Editing an antibody Fv against a Shewanella helix-turn-helix protein

The target is an HTH cro/C1-type domain-containing protein from Shewanella, possibly just one domain of it: MSNDVLKNIESLESQLLDSLKQLNEVKSELNRSLYKAKYQSLYEISNTAELGKLLSEFRAKERIEVSDIALHSDASRGTITRVLDDPKGTSIATVISVVEALGGKLCIVK

The starting Fv is: VH: EVQLVESGGGLMRPGGSLKLSCAASGFTFSEYGMSWVRQTPEKRLEWVAYIHYNGKKQYYADTEKGRFTISRDNAKNTLYLQLSSLKIEDTAMYYCVRERRYTRHFLYWGQGTSVTVSS VL: DIKMTQSPSSMYASLGERVTFTCKASQDVDSSVSWFQQRPGKSPKTLIYRADELLDGVPSRFSGSGSGQDYSLTISSLEYEDMGVYFCLQSYDRISTFGGGTKLELK

Predicted complex (target, then binder):
């Protein structure tokens, strides 16, 4: 094979690799945008006190009464008050039901 | 604009069954609790049933005694009431009612559908 | 079930008059009371929820008050369009119940 043909092959190979790199970068950006649109109202929670604060903000924003939360979650008003302060020590089943009574959903993102 | 349109009413014999529907538009149906309320020929209002926004909880008036089933299809924006073992006392205008978001306050009423039970 | 008692069953009033409707619950309902107006031949229309919260679009001449077992709806100055039947409702517990209604007629 002549040196000119080999150089042309290497140049085309380099251009293809650059194009694949660009395609992967576009795919990554598209995937990030799709995830962002899917999780528009996603709230990250690092501890139970942050969950309590978030739930209290939901209640205040929607003007939801503690009695409505109690009816919809099958929990006592005292339990609702504790969850809205800090759900530490409250069963996960009860926490899920209070979140749902406030119109929320607990999600795991990995 | 909120719109609630009931249908499926009619003339029935005692012991019969009927399924009422309520088509909802002008709001995000899946965010709201819904109720059925009926008005008797004597003009008394009676709450019949409630269903939570996500369909996971239902409550019924004692007067139906397990004969009625409330359901919803959030994909179709439709509320249902299955009436079974109909009695003359079930004769009424049946209203679909949208509640305040995430609460039990009856804010918007449909036009009603008439159910008549006679022998 | 919590019983809601409205009396009288009907009343007469003149245009411009102050009119007050009353509703008594058989137990404390913690202000979980709503008021509805039904004009002749029409579906009910919500006026008040949570005892004193006026629904958007309802004229400001309507107001609600009360606590515990005793609740009222007031029209500060009666207008012709206010004729109809007024109902209260408790939504305090799982089973909601209406009062029997009070019919308002023009003198």
């Amino acid at each position: 094979m002549s040196n000119d043909v080999l150089k042309n092959i290497e140049s085309l190979e380099s251009q293809l690799l650059d194009s694949l790199k660009q395609l992967n970068e576009v795919k990554s950006e598209l995937n990030r945008s799709l995830y962002k649109a899917k999780y528009q109202s996603l709230y990250e929670i690092s501890n139970t006190a942050e969950l309590g604060k978030l739930l209290s903000e939901f209640r205040a924003k929607e003007r939801i009464e503690v009695s409505d939360i109690a009816l919809h979650s099958d929990a006592s008003r005292g339990t609702i008050t504790r969850v809205l302060d800090d759900p530490k020590g409250t069963s996960i089943a009860t926490v899920i039901s209070v979140v749902e009574a406030l119109g929320g959903k607990l999600c795991i993102v990995k | 604009e909120v719109q609630l349109v009931e249908s499926g009413g009619g003339l029935m014999r005692p012991g019969g069954s009927l399924k009422l529907s309520c088509a909802a538009s002008g709001f995000t149906f899946s965010e709201y609790g819904m109720s059925w309320v009926r008005q008797t020929p004597e003009k008394r209002l009676e709450w019949v049933a409630y269903i939570h926004y996500n369909g996971k909880k239902q409550y019924y008036a004692d007067t139906e005694k397990g004969r009625f089933t409330i359901s919803r299809d959030n994909a179709k924006n439709t509320l249902y009431l299955q009436l079974s073992s109909l009695k003359i006392e079930d004769t009424a205008m049946y209203y679909c009612v949208r509640e305040r978001r995430y609460t039990r306050h009856f804010l918007y009423w449909g036009q009603g559908t008439s159910v008549t039970v006679s022998s | 079930d919590i019983k809601m008692t409205q009396s009288p069953s009907s009343m007469y009033a003149s245009l411009g008059e102050r009119v007050t409707f009353t509703c008594k619950a058989s137990q404390d309902v913690d202000s979980s009371v709503s008021w509805f107006q039904q004009r002749p031949g029409k579906s009910p229309k919500t006026l008040i929820y949570r005892a004193d919260e006026l629904l958007d679009g309802v004229p400001s001449r309507f107001s609600g008050s009360g606590s515990g077992q005793d609740y009222s709806l007031t029209i500060s100055s009666l207008e012709y369009e206010d004729m109809g039947v007024y109902f209260c409702l408790q939504s305090y517990d799982r089973i909601s119940t209406f009062g029997g209604g009070t019919k308002l007629e023009l003198k």

The site combines helical target residues, including E62, D68, L71, H72 and E100, with loop residues such as R63, I64, E65, D74 and G103. At the start, VH CDR-H2 lies against target H72 and E100, CDR-H3 runs along target residues 62 to 68, and VL adds salt bridges to target R63, E65 and R77. Positions are numbered sequentially along each chain, without an antibody numbering scheme. Every structure and outcome here is a computed prediction, with no experimental confirmation.

1. VH R101N with VL Y49T/Y92E scores far below the starting Fv. The design has no reliable pose, so only the old contacts can guide us. VH R101 makes a salt bridge with target E62, which neutral asparagine cannot reproduce. The two VL tyrosines only graze the target, Y49 at R63 and Y92 at L71 and R77. The lost bridge is a plausible contributor, but the three edits cannot be separated.

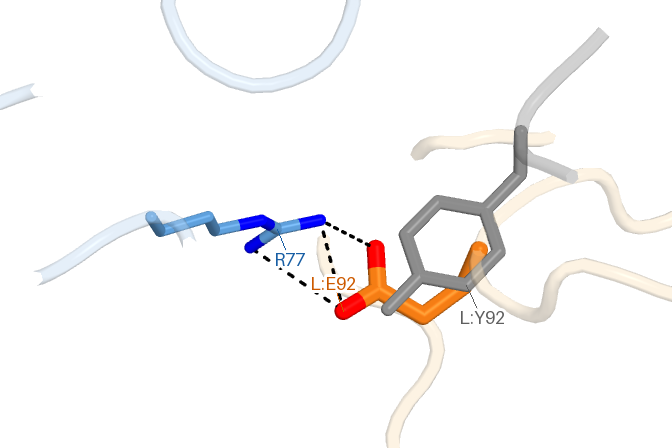
VL Y92E is shown with target R77, with the old side chain in gray, the new one in orange and the target in blue. The close-ups each come from a single predicted structure, whose polar contacts are dashed; the text follows the consensus of the predictions, so the two can differ.

2. With VH H52K, predicted affinity is lower than at the start. This CDR-H2 histidine rests against target H72. Lysine keeps that contact and adds a hydrogen bond to the H72 backbone, but VH K57 loses its packing on H72 and VH Y102 its packing on target E62. Another positive charge may be awkward in a loop that already carries K56 and K57.

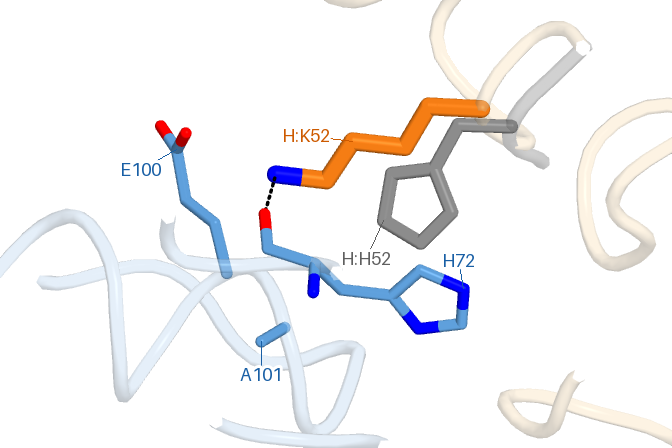
VH H52K is shown with target H72, E100 and A101.

3. VH K57R/E99N with VL R94K is predicted to be beneficial, and all three edits go into the current lead. In CDR-H2, arginine gives up the lysine's salt bridge to target D74 but hydrogen bonds to the backbone of target H72 and S73, a job that suits its broad guanidinium group. VH position 99 has no stable target contact before or after, and VL position 94 only brushes target L71. K57R is the most visible explanation, although it is never tested alone.

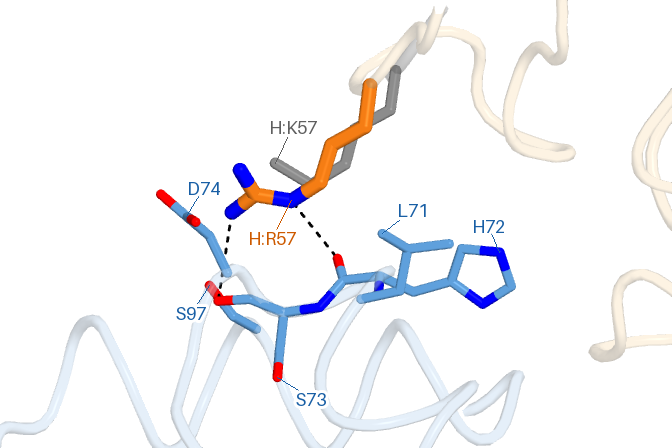
VH K57R is shown with target L71, H72, S73, D74 and S97.

4. VH R100F scores far below the current lead. This CDR-H3 arginine hydrogen bonds to the backbone of target E62 and R63, near the end of a helix, where exposed carbonyls generally welcome a positive donor. A phenyl ring has no donor to offer, and the complex no longer settles into a dependable pose. Losing that anchor probably accounts for the drop.

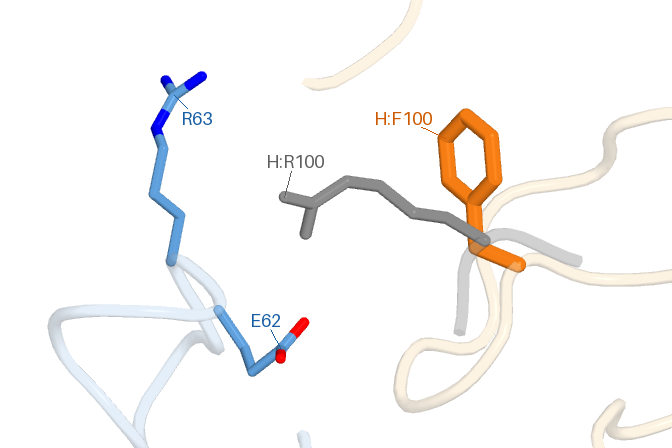
VH R100F is shown with target E62 and R63.

5. For VH Y50K/Y59G/R104S, the modelled interface deteriorates. In CDR-H2, VH Y50 both packs against and hydrogen bonds to target H72, whereas lysine contacts target L71 instead. Glycine at VH 59 loses the tyrosine's packing on L71 and its hydrogen bond to that backbone. In CDR-H3, serine trades the arginine's salt bridge with target D68 and packing on L71 for hydrogen bonds to D68. Together, the smaller or more flexible side chains seem to leave this stretch of helix poorly covered.

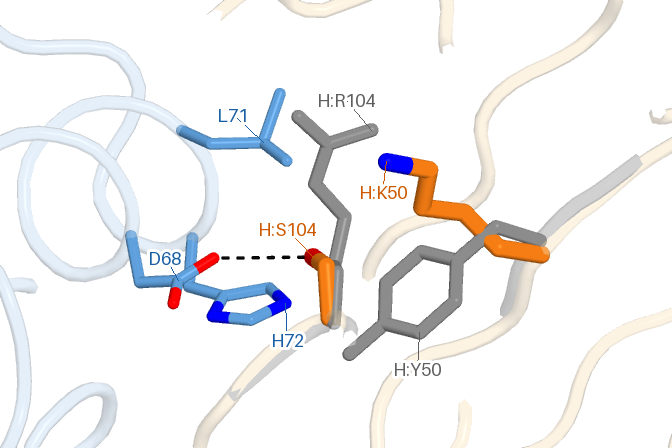
VH R104S/Y50K is shown with target D68, L71 and H72.

6. VH R101N on its own is predicted to be deleterious. The salt bridge to target E62 disappears, and the shorter asparagine finds no lasting contact. A new backbone hydrogen bond from VL Y92 to target S67 evidently does not compensate. This supports a role for the charge pair, though the drop is smaller than in design 1, which has two more edits and a different parent.

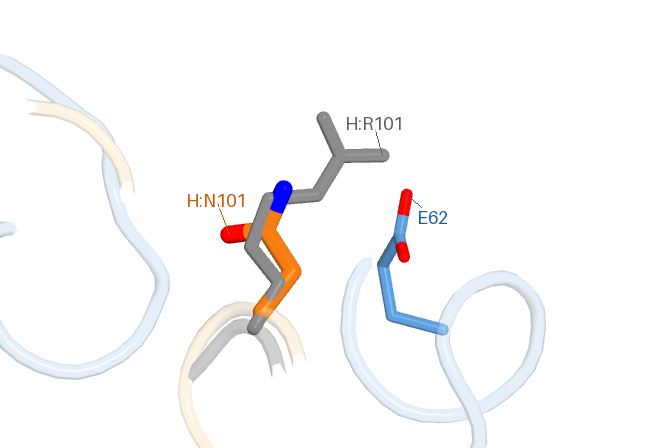
VH R101N is shown with target E62.

7. VH R100Y makes the modelled interaction weaker. Tyrosine does have a donor in its hydroxyl, yet it neither replaces the arginine's bonds to the backbone of target E62 and R63 nor holds any other target contact. The penalty is milder than with phenylalanine, but both results suggest that this spot needs the reach and donor geometry of arginine.

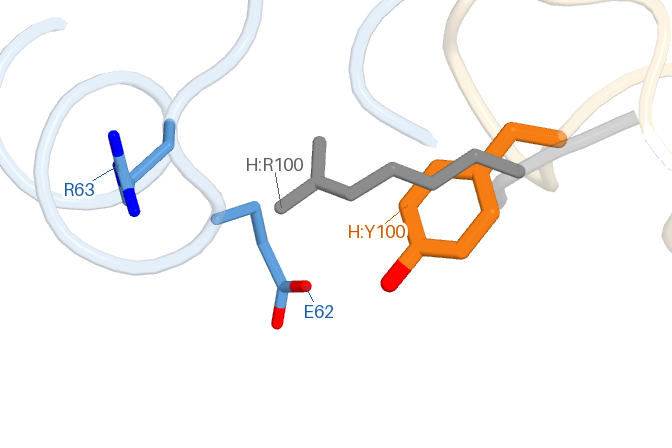
VH R100Y is shown with target E62 and R63.

8. VH K56R/H105R with VL S32T is predicted to be neutral, so the current lead stays. Arginine at VH 56 preserves the salt bridge to target E100 and adds some packing. At VH 105, in CDR-H3, the histidine's hydrogen bond and packing with target E65 give way to a salt bridge with target D68. VL position 32 loses a marginal contact with target S67. These look like roughly even exchanges, although opposing effects could be cancelling.

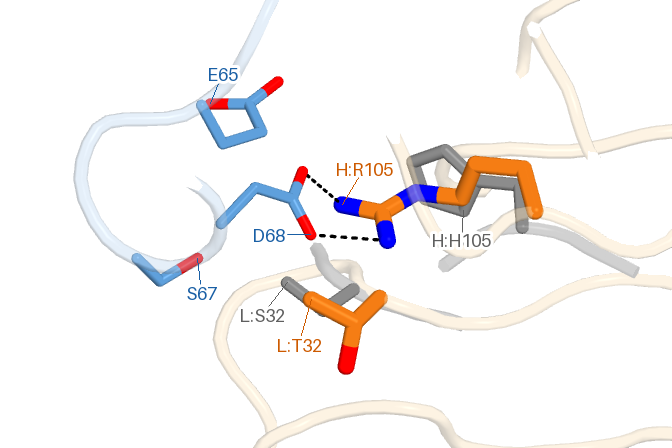
VH H105R and VL S32T are shown with target E65, S67 and D68.

9. Predicted affinity is much lower with VH Y50R/R101L/T103E. No trustworthy pose emerges, so the explanation rests on the current lead. The edits remove the VH tyrosine that holds target H72 and the VH arginine that pairs with target E62. They also replace a CDR-H3 threonine packed against target I64 with a glutamate, close to the acidic target residues E65 and D68. Any of these could hurt, and repulsion may compound the lost contacts.

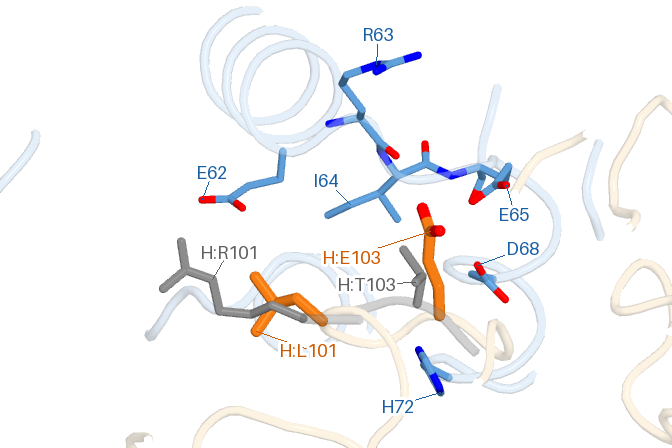
VH T103E/R101L is shown with target E62, R63, I64, E65, D68 and H72, with the variant laid onto the earlier design's pose.

10. With VH H52M, the modelled interface improves, and the edit joins the current lead. In the parent, the histidine both packs on target H72 and hydrogen bonds to it, while methionine keeps only the packing. That bond therefore appears dispensable. Set beside the lysine of design 2, the result suggests that a flexible, uncharged side chain fits against H72 better than a charged one of similar length.

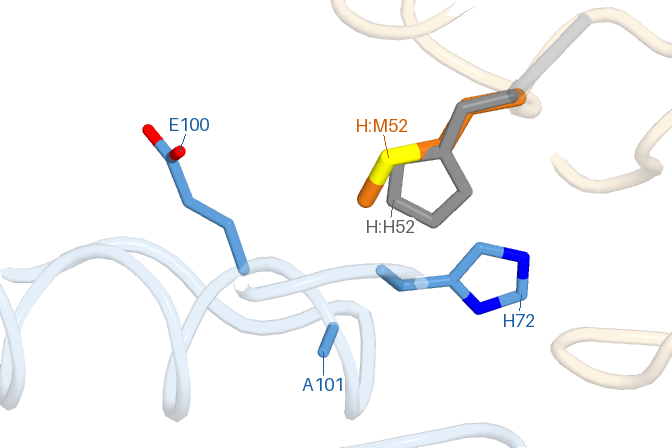
VH H52M is shown with target H72, E100 and A101.

11. VH R104L/F106L with VL I95V scores above the current lead, and all three edits are carried forward. Leucine at VH 104 packs on both target L71 and H72, where arginine reaches only L71, so a compact hydrophobic group may suit this helix face. VH 106 and VL 95 make no persistent target contact in either form, but could help by adjusting the loops. Elsewhere, VH R57 gains a salt bridge to target D74, and VL R50 moves its bridge from target E65 to D68. VH T103 loses its packing on target I64, and VH H105 its hydrogen bond to E65. The gain belongs to the set as a whole.

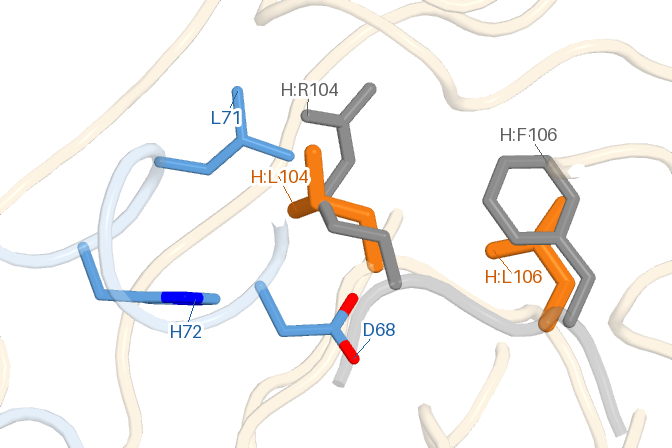
VH R104L/F106L is shown with target D68, L71 and H72.

12. The modelled interaction gets much weaker with VH Y50L/R100M and VL E53D. Leucine at VH 50 only skims target L71 and H72, losing the tyrosine's hydrogen bond and close packing. Methionine at VH 100 cannot replace the bonds to the target E62 and R63 backbone, consistent with the aromatic edits there. VL D53, in CDR-L2, gains a salt bridge to target R63, while VL R50 loses its bridge to target D68. The two missing VH anchors probably outweigh the new contacts.

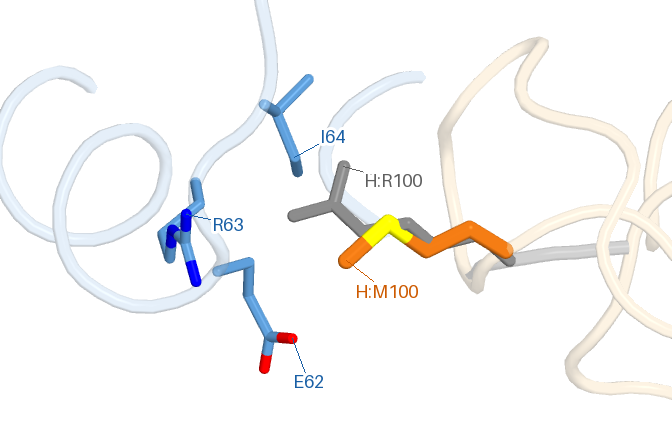
VH R100M is shown with target E62, R63 and I64.

13. VH Y50F/Y53D/Y102F is predicted to be strongly deleterious. Both phenylalanines keep their packing, VH F50 on target H72 and VH F102 on target E62, I64, L102 and G103, although F50 loses the hydrogen bond. Aspartate at VH 53 gives up the tyrosine's packing on target E100 and G103 and its bond to the E100 backbone, while bringing negative charge toward that glutamate. The bridge from VH R101 to target E62 also goes. Y53D looks the most disruptive, but that is an inference from a combined edit.

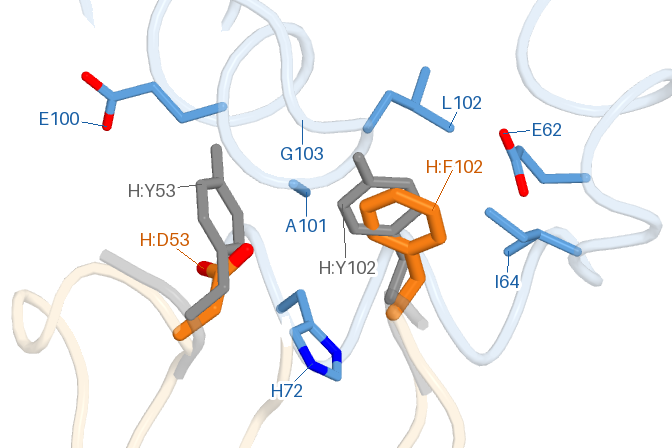
VH Y102F/Y53D is shown with target E62, I64, H72, E100, A101, L102 and G103.

14. VL L55M leaves predicted affinity essentially unchanged and is not kept. Neither side chain at this CDR-L2 position holds a contact with the target. VL E53 gains a salt bridge to target R63 and VL K94 loses one to target D74, which may simply balance out.

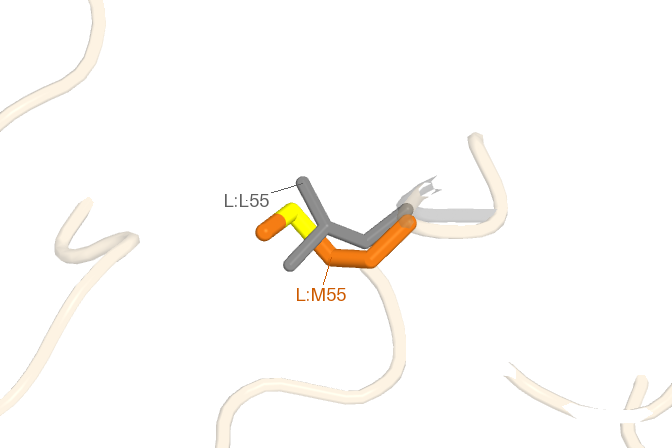
VL L55M is shown with the old binder laid onto the new pose and no target residue close enough to draw.

15. For VH Y59H/Y102D with VL R50H, the modelled interface deteriorates sharply. VH H59 retains the hydrogen bond to the target L71 backbone. VH D102 still touches target I64 and L102, but loses the ring's contacts with target E62 and G103 and puts a carboxylate against a partly hydrophobic patch. VL H50 hydrogen bonds to target E65 but lacks the arginine's bridge to target D68. The bridges from VH R101 to target E62 and VL K94 to target D74 also disappear. Poorer packing and less favorable charge probably both contribute.

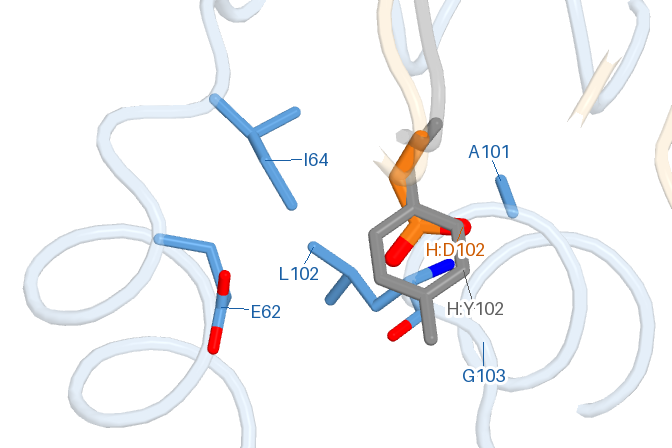
VH Y102D is shown with target E62, I64, A101, L102 and G103.

The best Fv overall is design 11, which carries VH H52M/K57R/E99N/R104L/F106L and VL R94K/I95V. It scores far above the start, with a confidently predicted interface: VH: EVQLVESGGGLMRPGGSLKLSCAASGFTFSEYGMSWVRQTPEKRLEWVAYIMYNGKRQYYADTEKGRFTISRDNAKNTLYLQLSSLKIEDTAMYYCVRNRRYTLHLLYWGQGTSVTVSS VL: DIKMTQSPSSMYASLGERVTFTCKASQDVDSSVSWFQQRPGKSPKTLIYRADELLDGVPSRFSGSGSGQDYSLTISSLEYEDMGVYFCLQSYDKVSTFGGGTKLELK

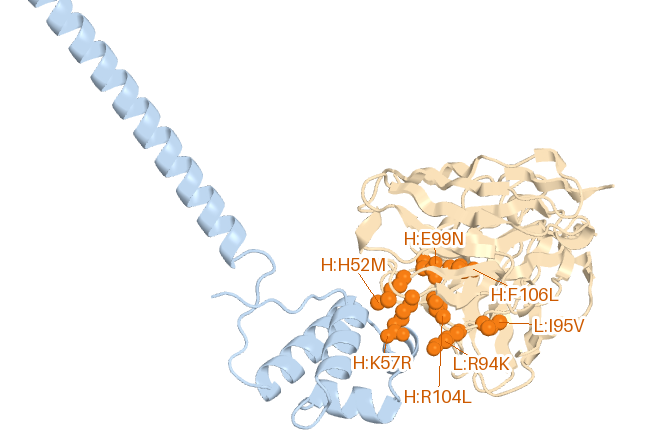
The whole final complex is shown with the target in pale blue, the binder in pale orange and side chains that differ from the start as orange spheres.

For this target, the predictions favor an uncharged center surrounded by positive side chains. Against target L71 and H72, they favor methionine at VH 52, leucine at VH 104 and tyrosines at VH 50 and 59, which supply hydrogen bonds. Rings at VH 53 and 102 cover target E100, G103 and I64. Of these positions, only VH 52 is edited alone, so the other preferences are less certain.

Around that center, the best-supported choices are arginine at VH 100 for the target E62 and R63 backbone, and arginine at VH 101 for the E62 side chain. The final model also pairs VH K56 with target E100, where arginine seems tolerated, VH R57 and VL K94 with target D74, and VL R50 with target D68. The predictions argue against replacing those two CDR-H3 arginines with neutral residues or putting lysine at VH 52 and, more tentatively, against acidic side chains at VH 53, 102 or 103.